Side-chain replacements in a minibinder against an anti-sigma regulatory factor

The target was an anti-sigma regulatory factor from Actinomycetota.

Target sequence: MSATSLVGLDTETADVVELEVPASAAYIAVVRTAAAGLAARVDLTLDRIEDLRIAVDEACALLVAGTDDGAATTTTLRCVFVLEEPSLTVEVSGPRTDLPARSAFAWSVLSALVDSVESGEHDDGRTWLRLVVRRGSGQWG

Starting minibinder: GFIRIRYRGLYYEIDFEPDDDDDDDDELFVFVIETYDENGEIVEVFDQIMTLEEFAEFLQDLL

This is the structural model for those sequences.
């Protein structure tokens, strides 16, 4: 399984969008707008799009709240959107940030809005959160 | 402020600043948009005055 798929669908239709904005509250709206537009392209319901908008806003707010004041030129949010039907993955990252502990209520909120929430730190010290939403099939229920 | 976007082999560098000559109720910004191809060569440079809402629509057309 570590090898590339030899007989699977290796012609996936994934689109990748990378977006970088200053890490401040004024620019979170740009990230939220991009996420909503991309979510519409994978046919999420309006309710799911609204849930994603809230989750993206919260994820960005967590990263901005931990950034140094007065270092605006070195404090950016980097956002990677991966459109892979039926899924949209949104990864937001910024400078090192103290995220709430895994037991904190913030993770329960995020998990209620999206299908998957992960977080971590890169070796270069950047903090990231990854959100995944899927178009609901409803076949099972 | 600045915004950077990479999508389908293109790279967008977008600077914006409030329009200081604008006393209207609408918040207007001067956006300067530079588009680079996958070789790093400039494809397009233009500027436009728009509200943040109009920029959001531009962003959706970009993506």
């Amino acid at each position: 399984m570590s090898a590339t798929s030899l007989v699977g669908l290796d012609t996936e239709t994934a689109d990748v969008v990378e977006l970088e904005v200053p890490a401040s509250a004024a620019y979170i709206a740009v990230v939220r707008t991009a996420a909503a537009g991309l979510a519409a392209r994978v046919d999420l319901t309006l309710d799911r799009i609204e849930d994603l908008r809230i989750a993206v806003d919260e994820a960005c707010a967590l990263l901005v709240a931990g950034t140094d004041d007065g270092a605006a030129t070195t404090t950016t949010l980097r956002c990677v959107f991966v459109l892979e039907e039926p899924s949209l993955t949104v990864e937001v990252s910024g400078p090192r940030t103290d995220l709430p502990a895994r037991s904190a209520f913030a993770w329960s909120v995020l998990s209620a809005l999206v299908d998957s929430v992960e977080s971590g730190e890169h070796d270069d010290g950047r903090t990231w959160l990854r959100l995944v939403v899927r178009r609901g099939s409803g076949q099972w229920g | 402020g600045f915004i950077r976007i990479r999508y389908r082999g293109l790279y967008y560098e977008i600077d914006f600043e409030p329009d200081d000559d604008d006393d209207d109720d609408d918040e207007l910004f001067v956006f300067v948009i530079e588009t680079y191809d996958e070789n790093g060569e400039i494809v397009e440079v233009f500027d436009q005055i728009m509200t943040l809402e109009e920029f959001a629509e531009f962003l959706q057309d970009l993506l």

All structures and binding outcomes described here were computed by a model, and none was measured.

The first mutant, I5->L, altered a residue in the binder's first strand that rested against target L19. Predicted binding was improved, and this design became the incumbent, the basis for further replacements. L5 still touched L19, while binder L52, L59 and L63 gained contacts with target A26, L19 and A34, respectively. Leucine may have let the binder's helix settle more closely.

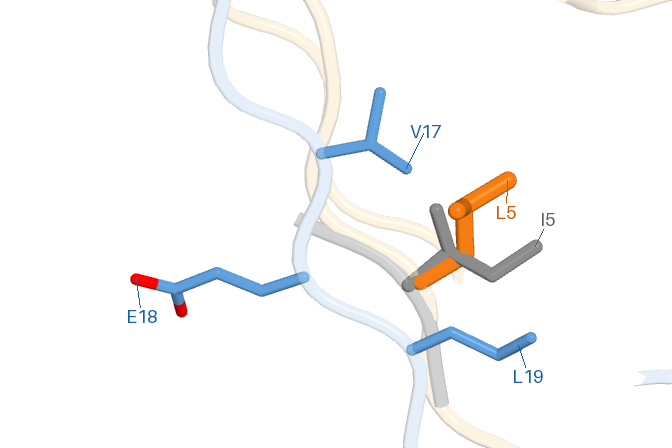
I5->L beside target V17, E18 and L19, with the old side chain in gray, the new one in orange and target residues in blue. Only one of the repeated predictions is pictured each time, with dashes for its possible hydrogen bonds; the text goes by what most predictions agree on, which may be fewer bonds.

L5->K placed a charge at the same position, next to target L19. Predicted binding was greatly reduced, and the model could not place the binder reliably. Burying lysine against a nonpolar side chain was probably too costly.

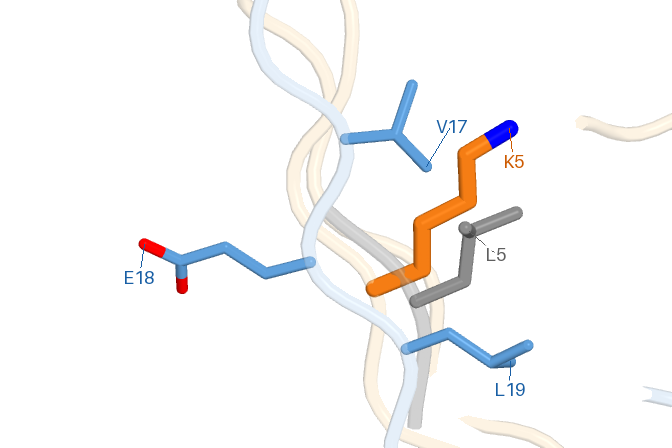
L5->K laid onto the earlier design's pose, with target V17, E18 and L19.

L63->W enlarged the binder's terminal residue, which touched target V17, A34 and L38 and made a backbone hydrogen bond to R41. The mutant was a poorer predicted binder. Tryptophan kept the nonpolar contacts and reached target G37, but the hydrogen bond disappeared, as did the contacts recently gained by binder L52 and L59. The large ring may have displaced the helix.

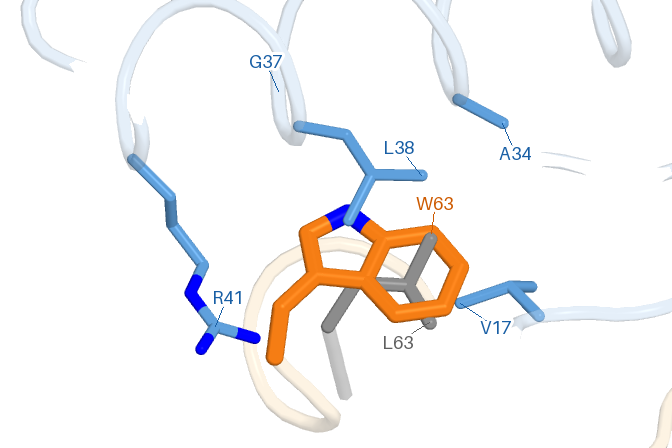
L63->W with target V17, A34, G37, L38 and R41.

In L5->N/R6->K/A56->F, the original residues met target L19, E18, and V30 and T33, respectively, with binder R6 also pairing with E18 through the backbone. By the model, this mutant was far less likely to bind. No dependable pose emerged. A polar group at position 5 or crowding at position 56 could have been responsible, but their effects were not separated.

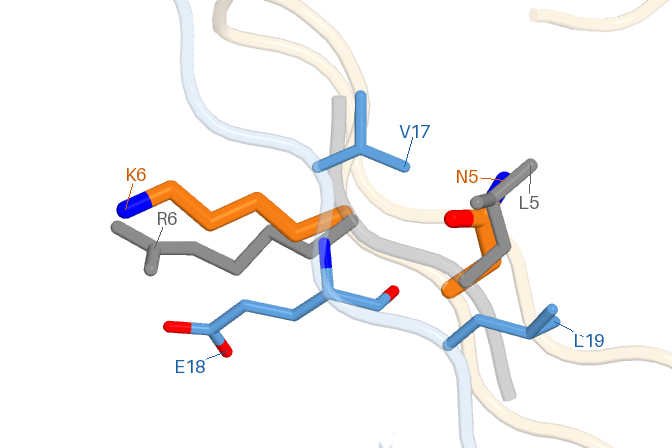
R6->K and L5->N laid onto the earlier design's pose, with target V17, E18 and L19.

L63->H put a more polar ring in place of the leucine that met target V17, A34, L38 and R41. The replacement was predicted to be deleterious. Histidine held no stable contact, and the binder shifted, gaining contacts through I3 and L5 while losing others through L52 and L59. Leucine apparently helped to anchor the end of the helix.

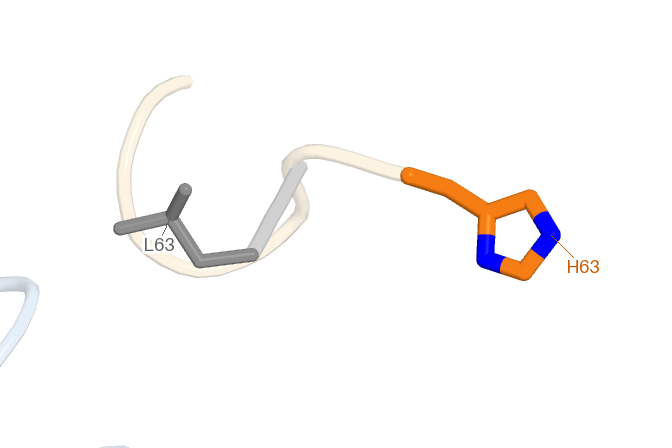
L63->H with the old binder laid onto the new pose and no target residue near enough to draw.

Y7->K/A56->L changed a tyrosine that touched target V17 and hydrogen-bonded to R41, together with the alanine facing target V30 and T33. The pair was far inferior by the score. Binder L56 additionally reached target A29, but binder L59, Q60 and L63 each lost an interaction. K7 lay near the positive charge of target R41, suggesting that repulsion had replaced a hydrogen bond.

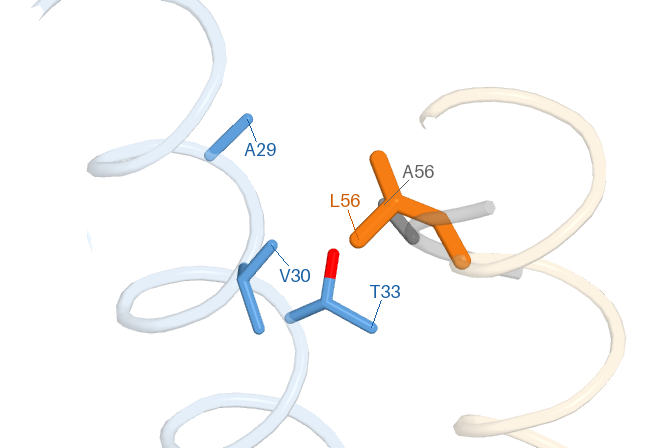
A56->L with target A29, V30 and T33.

Y7->W/A56->K replaced the same residues, the partners of target V17 and R41 and of V30 and T33. Predicted binding was again sharply reduced. K56 retained the alanine's neighbours, whereas W7 moved to target D15, L38 and L83 and made no bond to R41. Binder F2 took over from R4 in pairing with target E20, suggesting that the strand had slipped out of register.

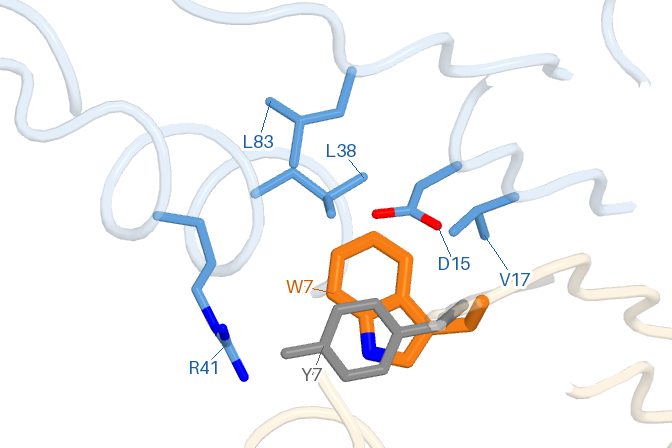
Y7->W with target D15, V17, L38, R41 and L83, the old binder laid onto the new pose.

R4->Y/L52->I replaced an arginine that held target E20 by a backbone hydrogen bond and a salt bridge, and a helix leucine touching target A26 and Y27. This was a better predicted binder and became the incumbent. Y4 kept the backbone bond and lay against E20, while I52 retained only Y27. The salt bridge was evidently dispensable, although the contacts did not explain the gain or assign it to either replacement.

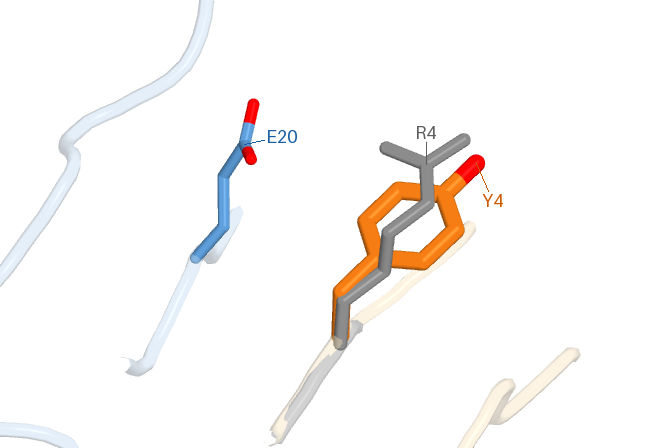
R4->Y with target E20.

F16->Q/L59->F altered a second-strand ring resting on target P22 and Y27 and a helix leucine that grazed target L19, V30 and A34. The combination was predicted to be strongly deleterious. Q16 hydrogen-bonded to Y27 but left P22. F59 engaged the leucine's neighbours more fully, yet binder I52, A56 and Q60 lost interactions. Either the loss of the ring at 16 or a wedging effect at 59 could account for the result.

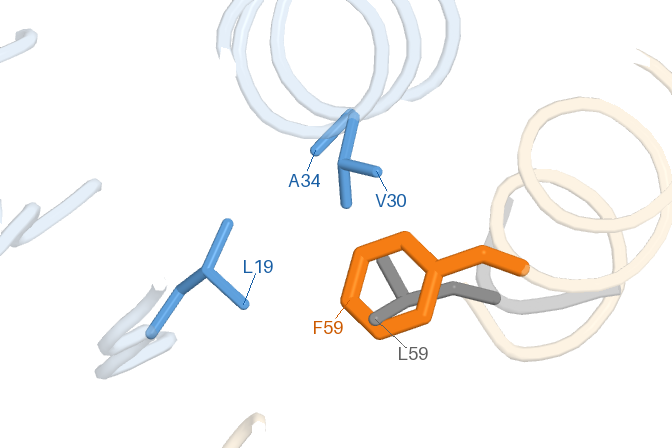
L59->F with target L19, V30 and A34.

I3->V shortened a first-strand residue in contact with target V21. Predicted binding was reduced. Valine kept V21 and added target Y27, and binder I52 reached target A26, so the contacts offered no clear explanation.

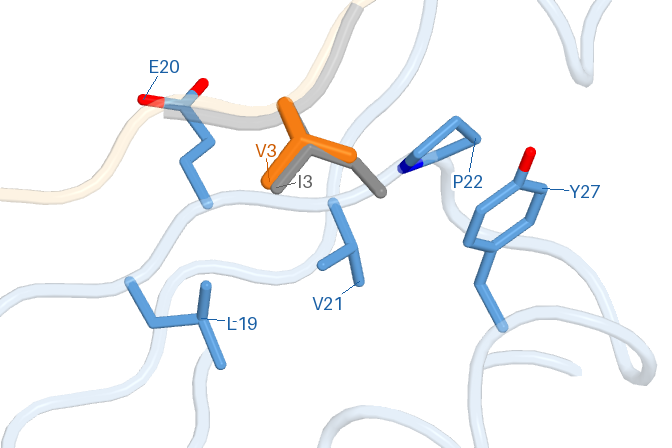
I3->V with target L19, E20, V21, P22 and Y27.

I3->L preserved the size of the side chain facing target V21 but moved its branch point. The result was a much poorer predicted binder, even though leucine touched both L19 and V21 of the target. Taken with valine, this suggested that the site favored both the bulk of isoleucine and its beta branching, which suits a strand.

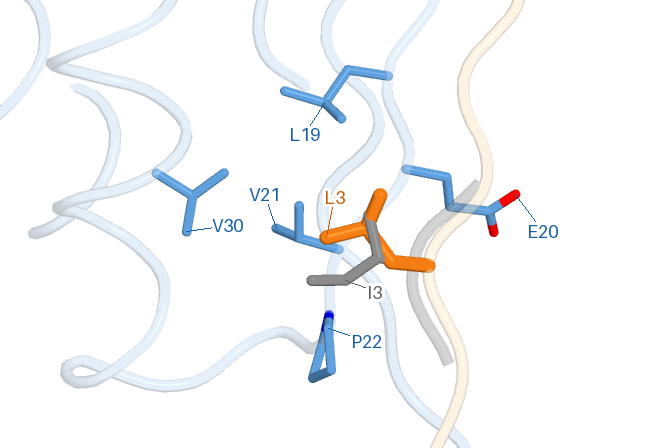
I3->L with target L19, E20, V21, P22 and V30.

D61->A removed a helix charge that had no persistent contact with the target. The replacement was predicted to be neutral and was not retained. Alanine made no lasting contact either, consistent with a position outside the interface.

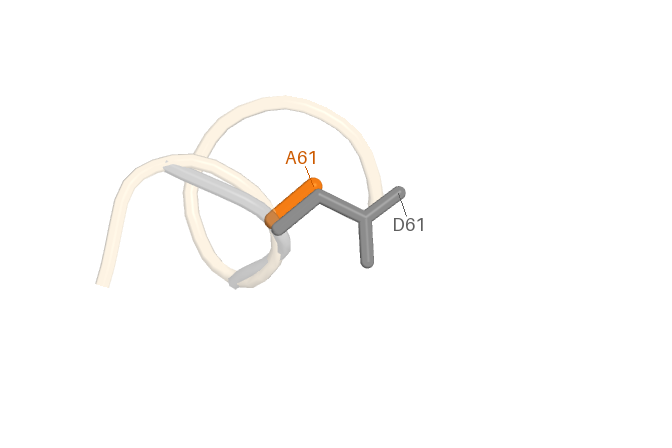
D61->A, with no target residue near enough to draw.

Y4->L exchanged the ring lying against target E20 for an aliphatic group. Predicted binding was essentially unchanged, and the incumbent kept its tyrosine. Leucine preserved both the packing and the backbone bond with E20, so aromaticity appeared unnecessary here.

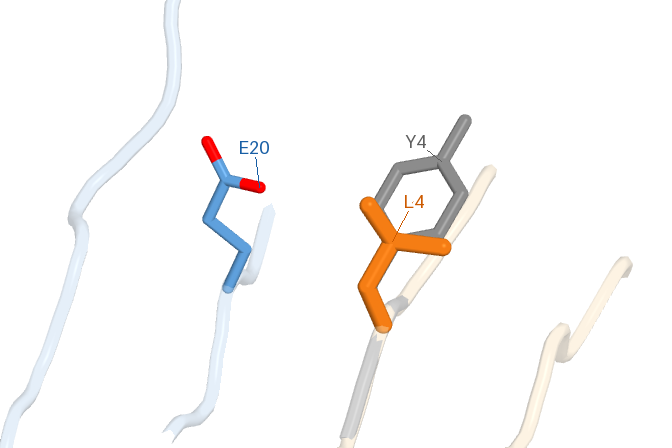
Y4->L with target E20.

I3->N/L5->V/E57->S changed the partner of target V21, a leucine lightly touching target V17, E18 and L19, and a glutamate that grazed target T33. The model rated this mutant much less likely to bind and found no reliable arrangement for the complex. Loss of nonpolar bulk from the first strand was a plausible cause, though no replacement was tested alone.

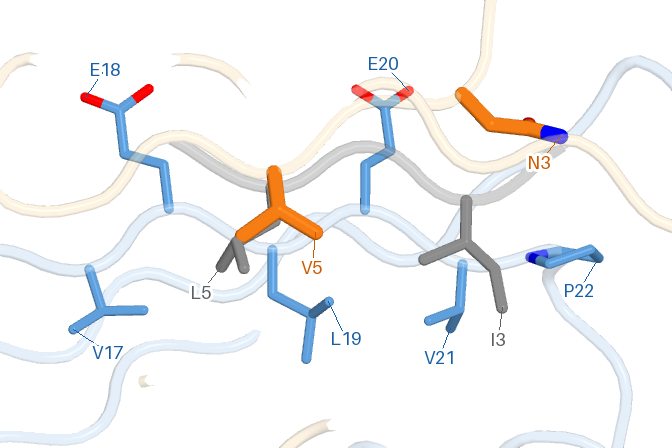
I3->N and L5->V laid onto the earlier design's pose, with target V17 through P22.

G1->S/T35->I/E57->D combined two strand positions lacking stable target contacts with the glutamate at the edge of target T33. It was superior by the score, and all three replacements passed into the incumbent. S1 and I35 still made no lasting contact, and D57 only brushed T33. The contacts did not explain the gain, which might have arisen within the binder's own fold.

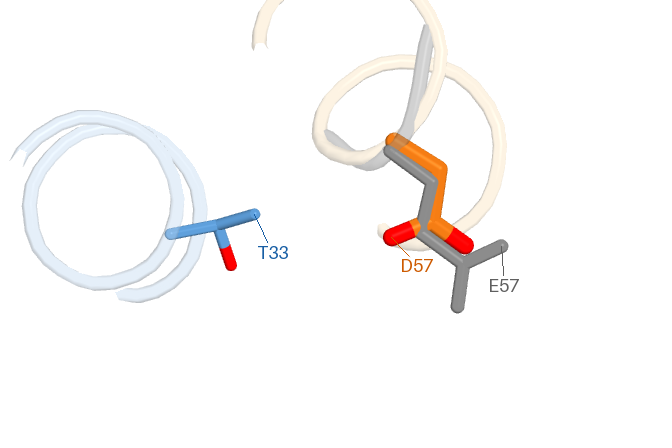
E57->D with target T33.

L5->Y/F55->M replaced a leucine then in light contact with target V17 and E18 and a helix phenylalanine resting on target V30. Predicted binding was severely reduced, leaving no trustworthy pose. Tyrosine may have been too large for the space beside the paired strands, although removal of the ring at 55 could also have contributed.

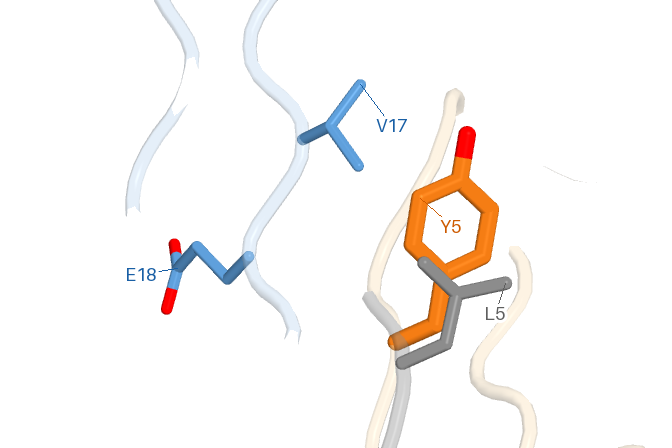
L5->Y laid onto the earlier design's pose, with target V17 and E18.

I3->V/Q60->A trimmed the partner of target V21 and a glutamine that touched target T33 and G37 and hydrogen-bonded to the T33 backbone. The mutant was inferior by the score. V3 kept V21, while A60 retained only the packing with T33. Because valine alone had been deleterious in an earlier incumbent, the cost of losing the glutamine remained uncertain.

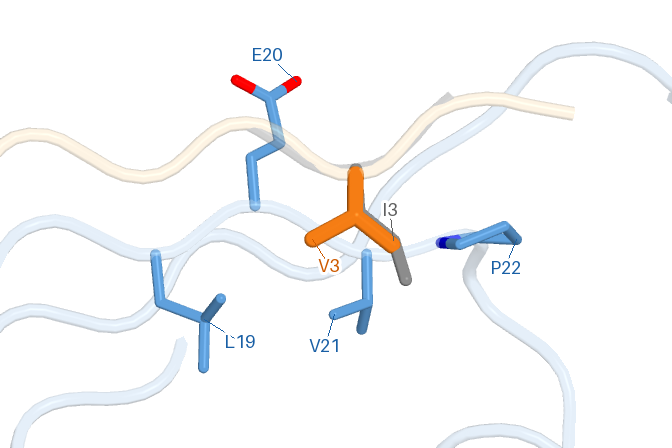
I3->V with target L19, E20, V21 and P22.

I3->V/F58->K coupled the same shortening beside target V21 with a change at a helix position that had no regular target partner. This too was a poorer predicted binder. V3 still met V21 and K58 formed no stable contact, so the valine may have been sufficient to explain the decline.

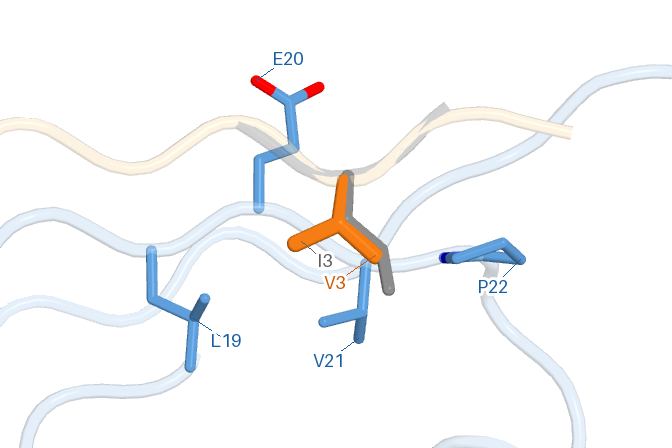
I3->V alongside target L19 through P22.

Y7->K alone replaced the tyrosine that touched target V17 and hydrogen-bonded to R41. It was predicted to be highly deleterious. Lysine sat near the like charge of R41, and the strand pairing slipped: binder F2 and Y4 now bonded to target E20 and E18 in place of binder Y4 and R6. Since the register had also moved in the mutant carrying W7, tyrosine's particular fit and hydrogen bond probably helped to fix the alignment.

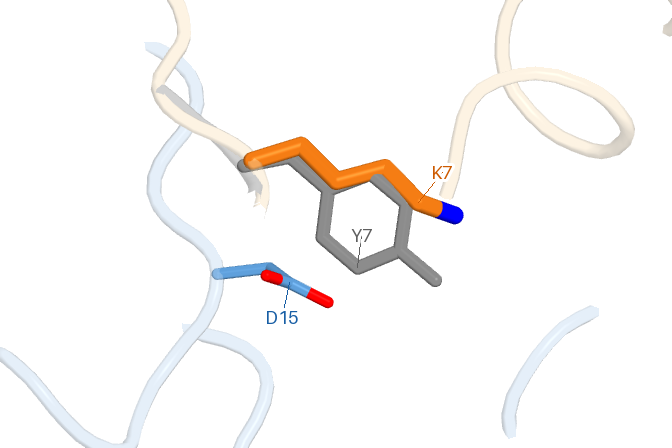
Y7->K with target D15, the old binder laid onto the new pose.

The best design overall carried G1->S/R4->Y/I5->L/T35->I/L52->I/E57->D. It was a far better predicted binder than the starting design, and its interface was modelled with confidence.

Final sequence: SFIYLRYRGLYYEIDFEPDDDDDDDDELFVFVIEIYDENGEIVEVFDQIMTIEEFADFLQDLL

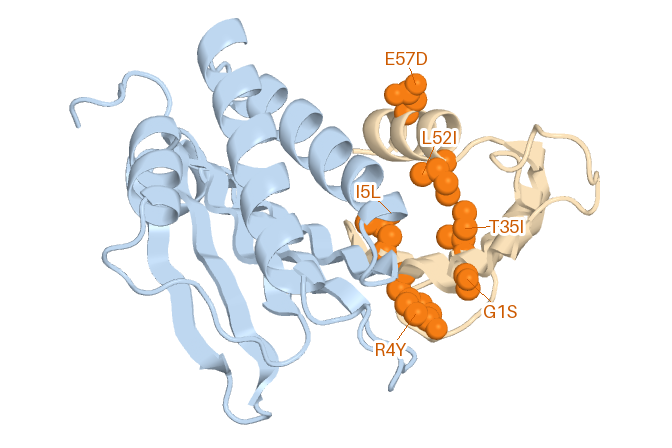
The whole final complex, with the target in pale blue, the binder in pale orange and side chains that differ from the start as orange spheres.

The predictions favored a binder that paired its first strand with the target's, through backbone bonds from positions 4 and 6 to target E20 and E18. On that strand they preferred isoleucine at 3 against target V21, leucine at 5, and tyrosine at 7 against target V17 and R41, whereas position 4 accepted tyrosine or leucine. Binder R6 and R8 formed salt bridges with target E18 and D15, although their contributions were not isolated.

The rest of the favored interface was largely nonpolar. Binder F16 and I52 met target Y27, binder F55 and the small A56 covered target V30, and binder L59 reached target L19, with binder Q60 adding a hydrogen bond to the backbone of target T33. These positions were changed only in combinations, so their individual requirements were less certain than the preference for leucine over tryptophan or histidine at 63. The model disfavored lysine at 5 or 7, even conservative replacements at 3, and every combination that placed a larger side chain at 56 or 59.